# Reshaping a minibinder against an ABC transporter ATP-binding protein

The binder covered a largely nonpolar surface, where a proline-containing loop ran into a helix bearing aromatic side chains, with charged and polar groups around the rim. The target was an ABC transporter ATP-binding protein from Bacteroidota, possibly just one domain of it. All structures and outcomes here were computed, not measured.

Target sequence: MVRIGNYSKSYNHRLVLQVPALELETGIYWLKGENGSGKTTFLKSVAGLLPFEGTIAVQGVSIKKNPINYRQLVSYAEAEPLYPTFLTGDDLLKFYRQTRKADSSQINTLAEALGVSNYSQHKIGAYSSGMAKKLSLVLAFTGAPKLILLDEPFITLDDHSQQILTNLIADVAQQGITFIISSHQPFEALLPVALAVANQTITPQPALC

Starting 69-residue minibinder: KKKKIITNITKIVIKILIKVRGNPEKYKIALKLFQIFLEDIEEKDDDNEEEEEEEEERFIKLIWQLLLK

Here is the predicted structure of the unmutated complex.
């Protein structure tokens, strides 16, 4: 469960986003809105990568009061992941396994499911954008996060990989993991609850009734 | 140009090693990453200065995400 109170983010005194109150139960959420509406700003704030006014807590753990424990609960995959080109995918998989204290079977299963194990021995400088994206997704699922934030996770993936990712999200969500996913592409098979990002705020979209 | 990049990265890595010296696992990872970075720099052509600045930025970001988070 995600709890947000009196959140605001500004750059150079220009308000980007203001969220007075938002509570999310466990589930899959679609963060929808136009480019520049504040989707990435919101995701980065929840990921603990940006300073902000107000409060954000995940499972009762406040990012401002207990940042180390908070960051263990939340993972984030960027829209355009950039890694040092001289490292291999295997290097990153090893380092993230070690720092996230993950089981080696978990990360190997993730890497195989998304096809990363087919090229992870090669330097990242030789990766396509789709290859780098798949690597970043494996890293975001690594460990024991309770909230996974995905910024445009479906772009650059072929149809087969999009289906694998959709199935992975479904399986992990069934284990009680919450997702907030920014996407211009619909992913209705996961039955997400829409969160509209518009007018400098975020509102749950009600079901048509 | 290689010498300037190595000097800048060495200063950053030393600060990180000091911060993580109480965590043996993170300390070893920091040393390994620095070793790999230095080996890569020695293999590169000095003529590609902009590409090396982008690598430095990616490397610093990765170290931060892995070790200081």
């Amino acid at each position: 469960m995600v709890r947000i109170g009196n959140y605001s983010k500004s750059y150079n005194h220009r308000l980007v986003l203001q969220v007075p109150a938002l509570e999310l139960e466990t589930g899959i959420y679609w963060l929808k809105g136009e480019n520049g509406s504040g989707k990435t700003t919101f995701l980065k704030s929840v990921a603990g990568l940006l300073p902000f006014e107000g409060t954000i807590a995940v499972q009762g753990v406040s990012i401002k009061k207990n940042p180390i424990n908070y960051r263990q609960l939340v993972s984030y995959a960027e829209a355009e992941p950039l890694y040092p080109t001289f490292l291999t995918g295997d290097d990153l998989l090893k380092f993230y396994r070690q720092t996230r204290k993950a089981d080696s079977s978990q990360i190997n299963t993730l890497a195989e499911a998304l096809g990363v194990s087919n090229y992870s021995q090669h330097k990242i400088g030789a990766y396509s954008s789709g290859m780098a994206k798949k690597l970043s997704l494996v890293l975001a699922f690594t460990g024991a996060p309770k909230l996974i934030l995905l910024d445009e996770p479906f772009i650059t993936l072929d149809d087969h990989s999009q289906q694998i990712l959709t199935n992975l999200i479904a399986d992990v969500a069934q284990q009680g993991i919450t997702f907030i996913i920014s996407s211009h592409q619909p992913f209705e098979a996961l039955l997400p609850v829409a969160l509209a990002v518009a007018n400098q705020t975020i509102t749950p979209q009600p079901a048509l009734c | 140009k290689k010498k300037k990049i190595i000097t800048n990265i060495t200063k950053i890595v030393i600060k990180i090693l000091i911060k993580v010296r109480g965590n043996p696992e993170k300390y070893k990872i920091a040393l390994k990453l620095f070793q790999i970075f230095l080996e890569d720099i020695e293999e590169k052509d000095d003529d590609n200065e902009e590409e090396e600045e982008e690598e430095e930025e990616r490397f610093i970001k990765l170290i931060w995400q892995l070790l200081l988070k």

The binder's second and third helices faced the target. Each step began from the best design so far and was compared with it. Substitutions always refer to the binder.

## Step 1: Leu62→Lys and Gln65→Met

In the third helix, Leu62 rested on target Pro84 and Leu92, while Gln65 grazed target Glu78, Tyr96 and Arg100. Owing to the pair of substitutions, the predicted complex weakened. No reliable pose emerged. Burying a charge at 62 may have been costly, though neither change was tested alone.

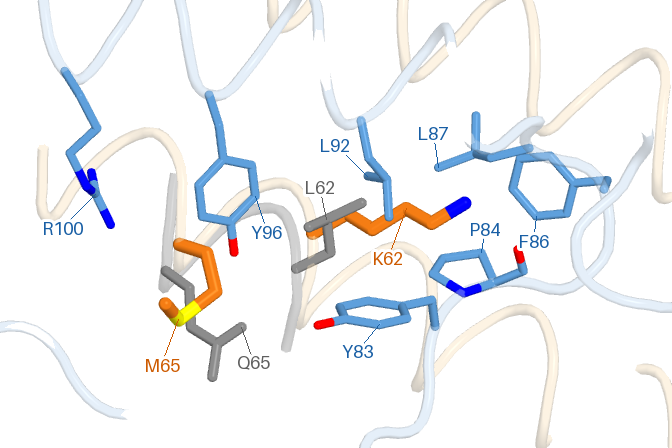
Leu62→Lys and Gln65→Met overlaid on the earlier pose near Pro84, Leu92 and Tyr96, with old side chains gray, new ones orange and target residues blue. Dashes in these pictures mark polar contacts in a single prediction; the discussion ignores those that don't recur across predictions.

## Step 2: Glu25→His

Glu25, in the second helix, only brushed target Gln98. Once histidine was in the sequence, expected affinity was lower. The binder's placement became uncertain, which so faint an original contact did not explain.

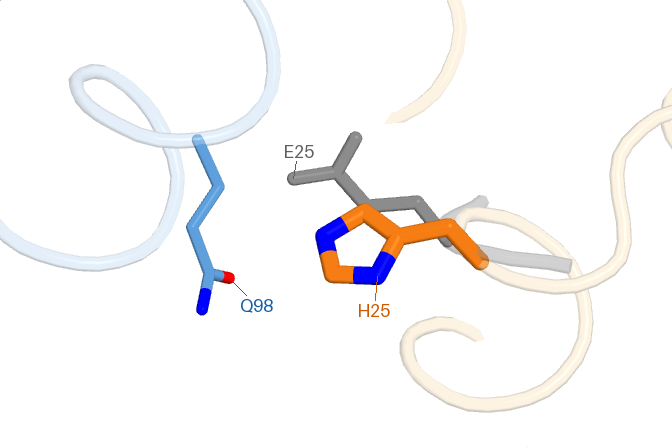
Glu25→His overlaid on the earlier pose beside target Gln98.

## Step 3: Leu62→Arg

This substitution altered only the leucine lying against target Pro84 and Leu92. With Leu62→Arg, predicted binding deteriorated. No dependable arrangement was found, plausibly because a charged group would shed water here without finding a partner.

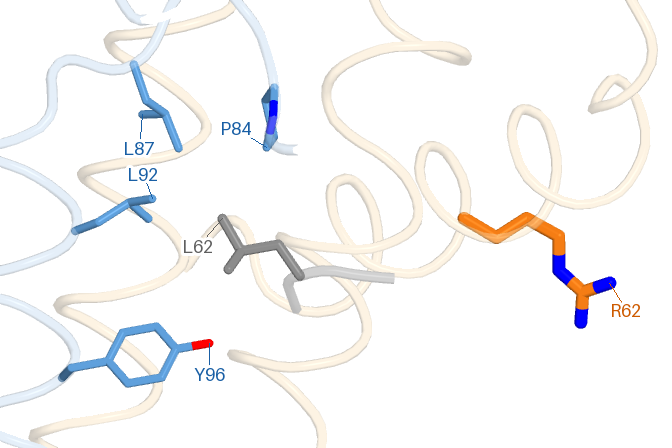
Leu62→Arg overlaid on the earlier pose near target Pro84, Leu87, Leu92 and Tyr96.

## Step 4: Ile29→Val

Ile29, in the second helix, lay against target Phe95 and Gln98. The model suggested that Ile29→Val left affinity higher than before. Valine kept those contacts and added target Thr99, which binder Lys26 now also touched. Binder Glu25 and Gln65 gained hydrogen bonds to target Gln98 and Glu78, respectively. The smaller side chain may have let the helix settle closer. Val29 was carried forward.

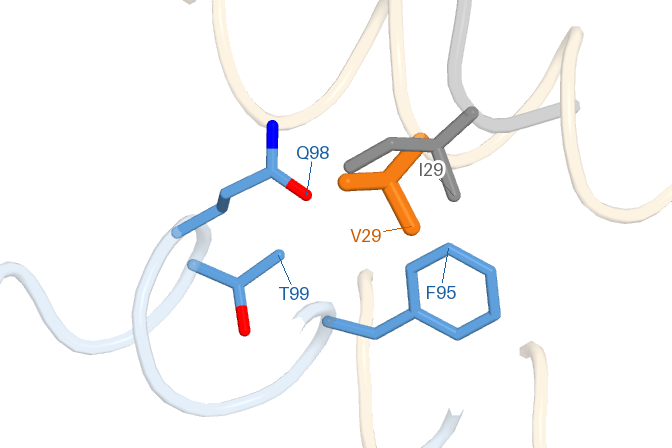
Ile29→Val with target Phe95, Gln98 and Thr99.

## Step 5: Leu33→Lys and Ile36→Leu

Both second-helix residues touched target Leu87 and Phe95, and Ile36 also met Phe86. Relative to the best design so far, the pair seemed to strongly disfavor complex formation. The pose was unresolved. Putting charge into the nonpolar contact at 33 was the likelier cause, but the effects could not be separated.

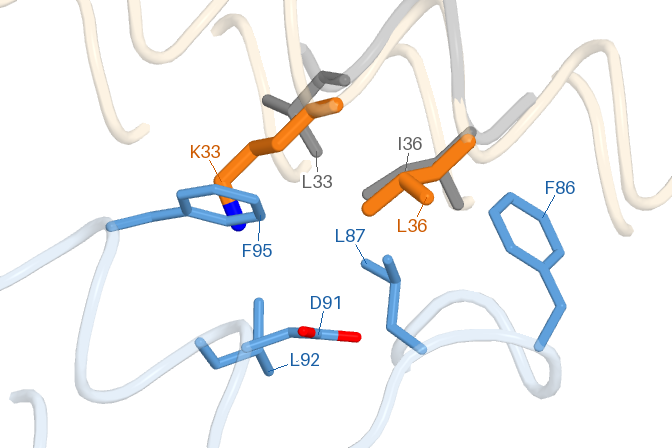
Leu33→Lys and Ile36→Leu overlaid on the earlier pose near target Phe86, Leu87 and Phe95.

## Step 6: Glu55→Tyr

From the third helix, Glu55 lay along target Pro84, Thr85 and Phe86, hydrogen-bonding to Thr85's backbone and side chain. Owing to Glu55→Tyr, the modelled complex weakened greatly and had no trustworthy geometry. A bulky phenol probably could not reproduce the carboxylate's grip on the loop.

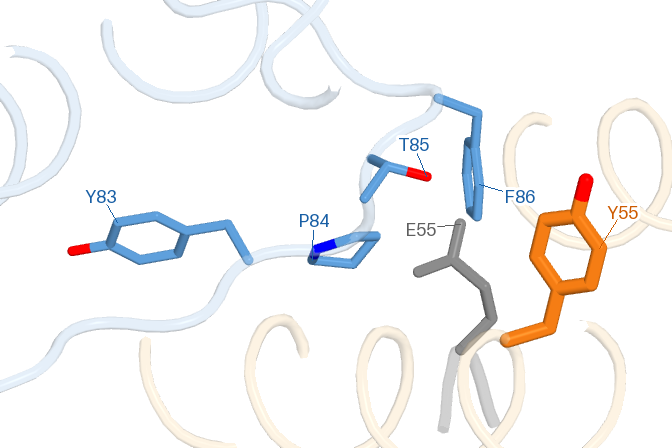
Glu55→Tyr overlaid on the earlier pose near target Pro84, Thr85 and Phe86.

## Step 7: Leu62→Tyr

Leu62 still sat against target Pro84 and Leu92. Once tyrosine replaced it, predicted affinity was far lower. The binder could not be placed reliably. Either the ring's size or its hydroxyl might have suited this nonpolar hollow poorly.

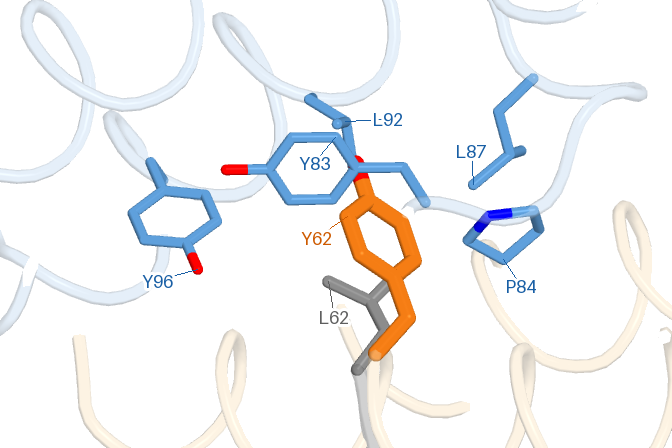
Leu62→Tyr overlaid on the earlier pose near target Tyr83, Pro84, Leu92 and Tyr96.

## Step 8: Glu25→Phe

Glu25 by now formed a hydrogen bond with target Gln98. With Glu25→Phe, computed binding deteriorated sharply, leaving no clear pose. Phenylalanine could not make that bond, but the histidine result suggested that a rigid ring might itself be awkward here.

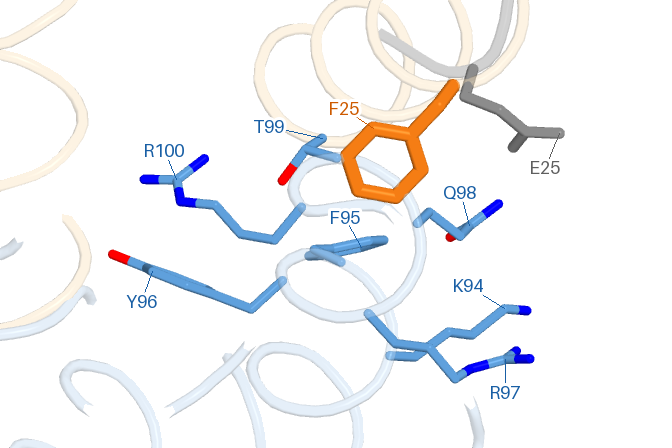
Glu25→Phe overlaid on the earlier pose near target Phe95, Gln98 and Thr99.

## Step 9: Glu55→Asn and Leu66→Ser

Glu55 held target Thr85. Leu66, in the third helix, touched target Phe95, Tyr96 and Thr99, and its backbone hydrogen-bonded to Arg100. The model suggested that the pair left affinity far lower than before. Docking was uncertain. Asparagine may have been too short to reach the loop, serine too small and polar to cover the aromatics, or both.

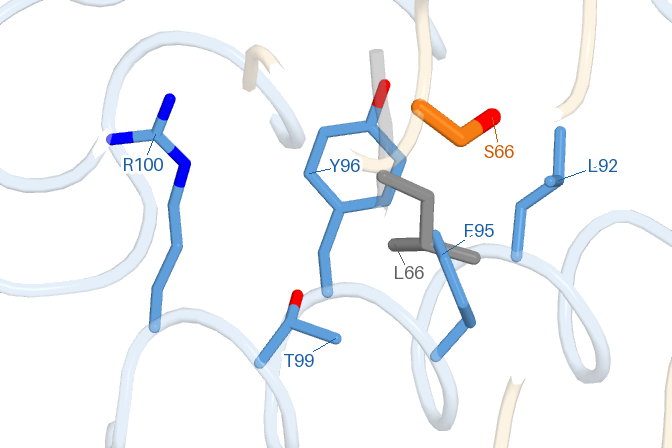
Leu66→Ser with target Phe95, Tyr96, Thr99 and Arg100.

## Step 10: Leu66→Phe

Here only the leucine against target Phe95, Tyr96 and Thr99 changed. Relative to the best design so far, Leu66→Phe seemed to strongly disfavor complex formation. No credible pose resulted. Since the side chain remained nonpolar, the site probably depended on leucine's size and shape.

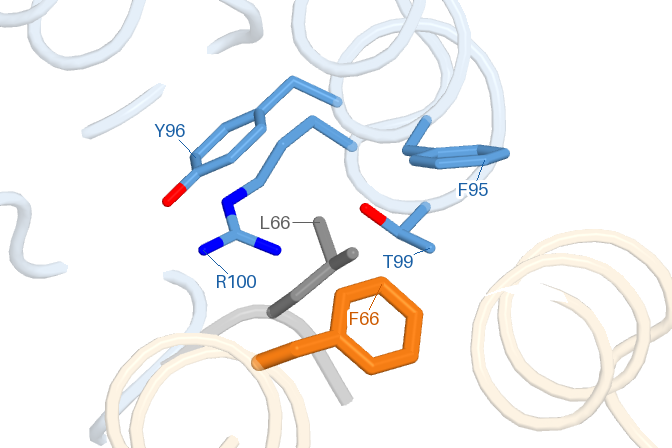
Leu66→Phe overlaid on the earlier pose near target Phe95, Tyr96 and Thr99.

## Step 11: Asp40→Tyr and Leu62→Ala

Asp40, in the second helix, touched target Phe86, and Leu62 met Pro84 and Leu92. Owing to these substitutions, the predicted complex weakened markedly. Its geometry was unresolved. Alanine may have left a cavity, although tyrosine's share of the effect was unknown.

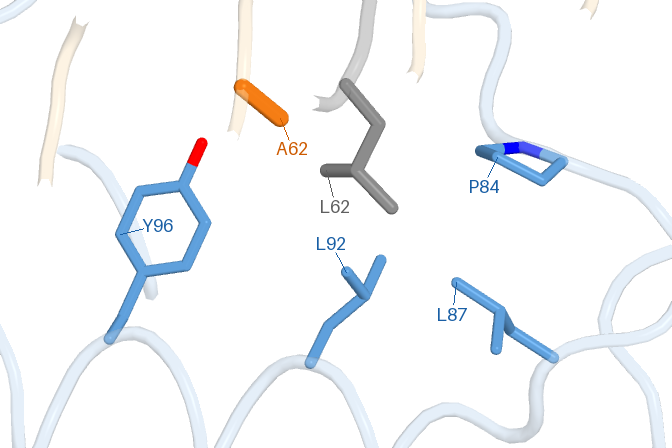
Leu62→Ala with target Pro84, Leu87, Leu92 and Tyr96.

## Step 12: Arg58→Gln and Leu62→Phe

Arg58, in the third helix, lay along target Leu82, Tyr83 and Pro84, a turn away from Leu62 on Pro84 and Leu92. Once both substitutions were in, expected affinity was lower.

Phe62 kept leucine's contacts and added target Tyr83, Leu87 and Tyr96. Gln58 touched Pro84 and hydrogen-bonded to the Thr85 backbone, while binder Glu55 lost its Pro84 contact and its bonds to Thr85. That disruption may have outweighed the broader packing.

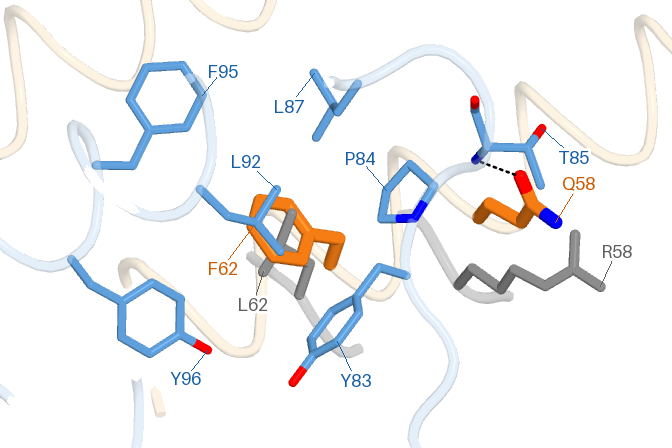
Arg58→Gln and Leu62→Phe with target Tyr83, Pro84, Thr85, Leu92 and Tyr96.

## Step 13: Arg58→Tyr

Arg58 again started along target Leu82, Tyr83 and Pro84. With Arg58→Tyr, predicted binding deteriorated severely, and no convincing pose remained. Arginine's long, flexible chain may have followed the loop in a way a stiff ring could not.

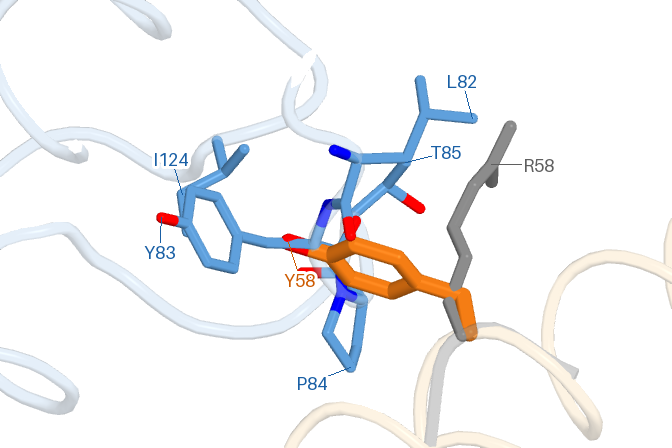
Arg58→Tyr overlaid on the earlier pose near target Leu82, Tyr83 and Pro84.

## Step 14: Leu62→Phe and Lys69→Gln

Leu62 contacted target Pro84 and Leu92. The terminal Lys69 touched target Arg71 and hydrogen-bonded to the Val74 backbone. The model suggested that the pair left affinity higher than before.

Phe62 again spread across target Tyr83, Pro84, Leu87, Leu92 and Tyr96, this time with binder Glu55's bonds intact. Gln69 kept only the Arg71 contact. Binder Arg58 lost Pro84, and Leu66 lost its backbone bond to Arg100. Fuller packing or less positive charge beside Arg71 could have helped, but neither was isolated. Both substitutions were kept.

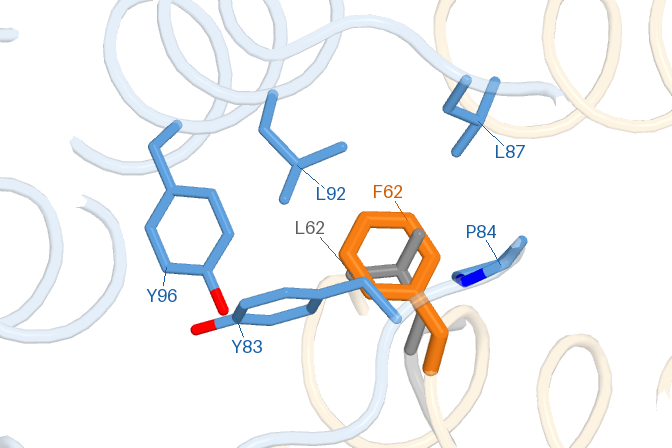
Leu62→Phe with target Tyr83, Pro84, Leu87, Leu92 and Tyr96.

## Step 15: Ile36→Lys

Ile36 now rested on target Phe86 and Leu87. Relative to the best design so far, Ile36→Lys seemed to favor complex formation. Lysine retained both contacts and formed a salt bridge with target Asp91, although binder Leu68 lost a backbone hydrogen bond to Arg71. Its hydrocarbon stem apparently preserved the packing while its charged tip found a partner. Lys36 was carried forward.

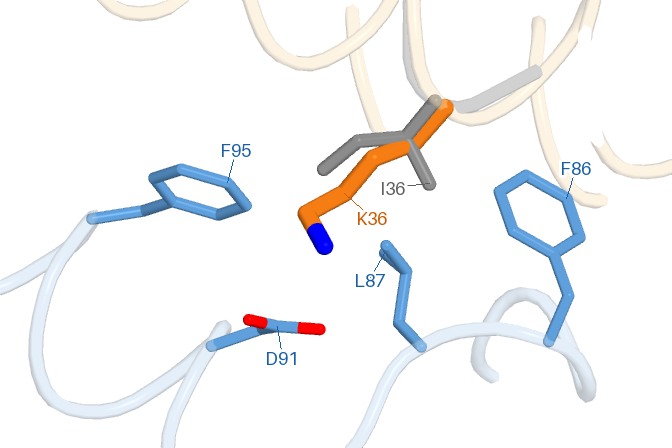
Ile36→Lys with target Phe86, Leu87, Asp91 and Phe95.

## Step 16: Glu25→Ile and Asp40→Tyr

Glu25 hydrogen-bonded to target Gln98, and Asp40 touched Phe86. With these substitutions, the predicted complex stayed about as stable as before. Ile25 lay against Gln98 and Tyr40 against Phe86, while binder Lys26 lost target Thr99. Unless the effects cancelled, Glu25's bond was dispensable, and alanine was the likelier problem in step 11. Neither change was kept.

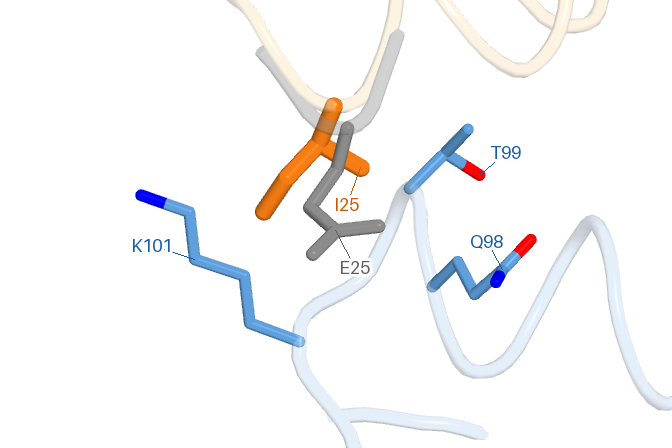
Glu25→Ile with target Gln98, Thr99 and Lys101.

## Step 17: Lys61→Arg and Phe62→Tyr

Lys61, in the third helix, formed a salt bridge with target Glu78, and Phe62 filled the hollow around Pro84 and Leu92. Once both were replaced, computed affinity was far lower. The pose became unreliable. Arginine preserved the charge, and tyrosine had fared badly here alone, so a buried hydroxyl was the leading suspect.

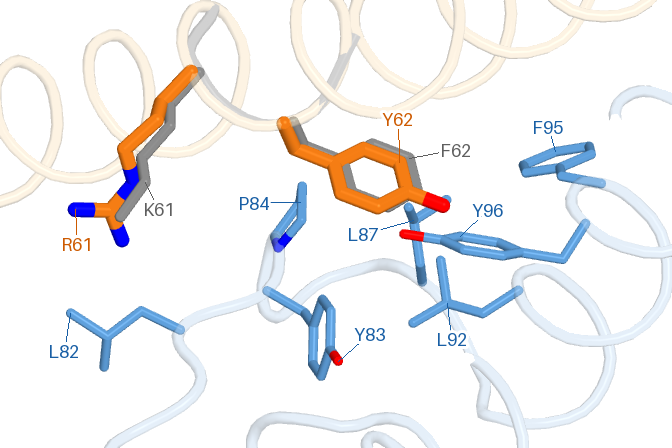
Lys61→Arg and Phe62→Tyr overlaid on the earlier pose near target Tyr83, Pro84, Leu92 and Tyr96.

## Step 18: Lys4→Glu

Lys4, in the first helix, had no persistent contact with the target. With Lys4→Glu, predicted binding held roughly steady. Glutamate made no lasting contact either, which probably explained why reversing the charge mattered little. It was not kept.

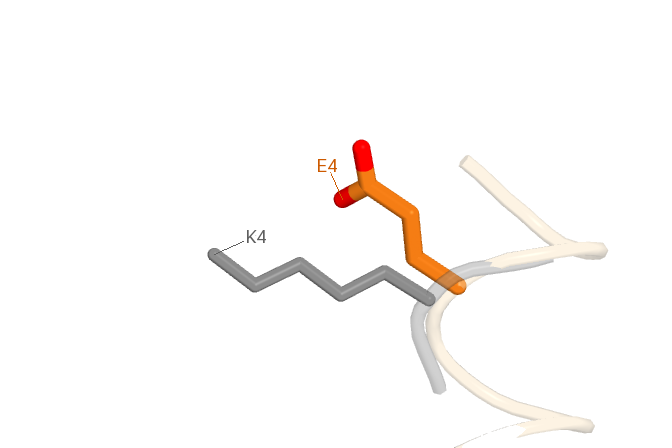
Lys4→Glu, with no target residue close enough to be drawn.

## What the target wants from a binder

The best design came from step 15 and carried Ile29→Val, Ile36→Lys, Leu62→Phe and Lys69→Gln. Its predicted binding was far better than the starting design's, and its interface was modelled with confidence.

Final sequence: KKKKIITNITKIVIKILIKVRGNPEKYKVALKLFQKFLEDIEEKDDDNEEEEEEEEERFIKFIWQLLLQ

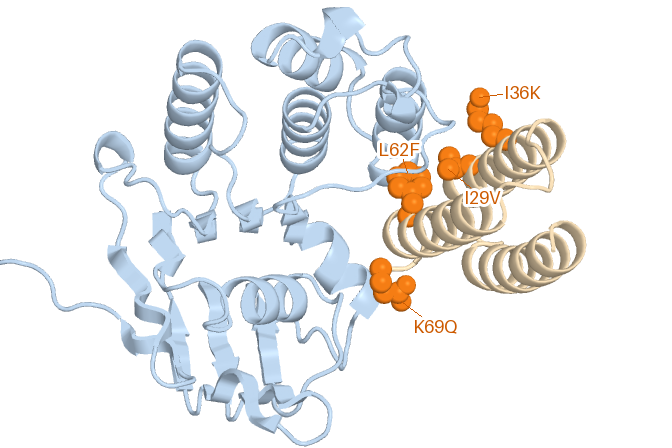
The whole final complex, with the target pale blue, the binder pale orange and side chains that differ from the start as orange spheres.

The predictions favored a closely fitted nonpolar core: a compact valine at binder position 29, leucines at 33 and 66 against target Phe95, and phenylalanine at 62 between Pro84, Leu92 and Tyr96, the last favored only alongside Gln69. Binder Phe37 and Phe59 covered target Phe86 but were never varied.

Around that core, they favored long polar side chains with suitable partners: binder Lys36 reaching target Asp91, Glu55 holding Thr85, Arg58 lying along Tyr83 and Lys61 pairing with Glu78.

They argued against charge or tyrosine at 62 and rings at 25, 55, 58 and 66. On the weaker evidence of paired substitutions, they also disfavored lysine at 33 and very small side chains at 62 or 66.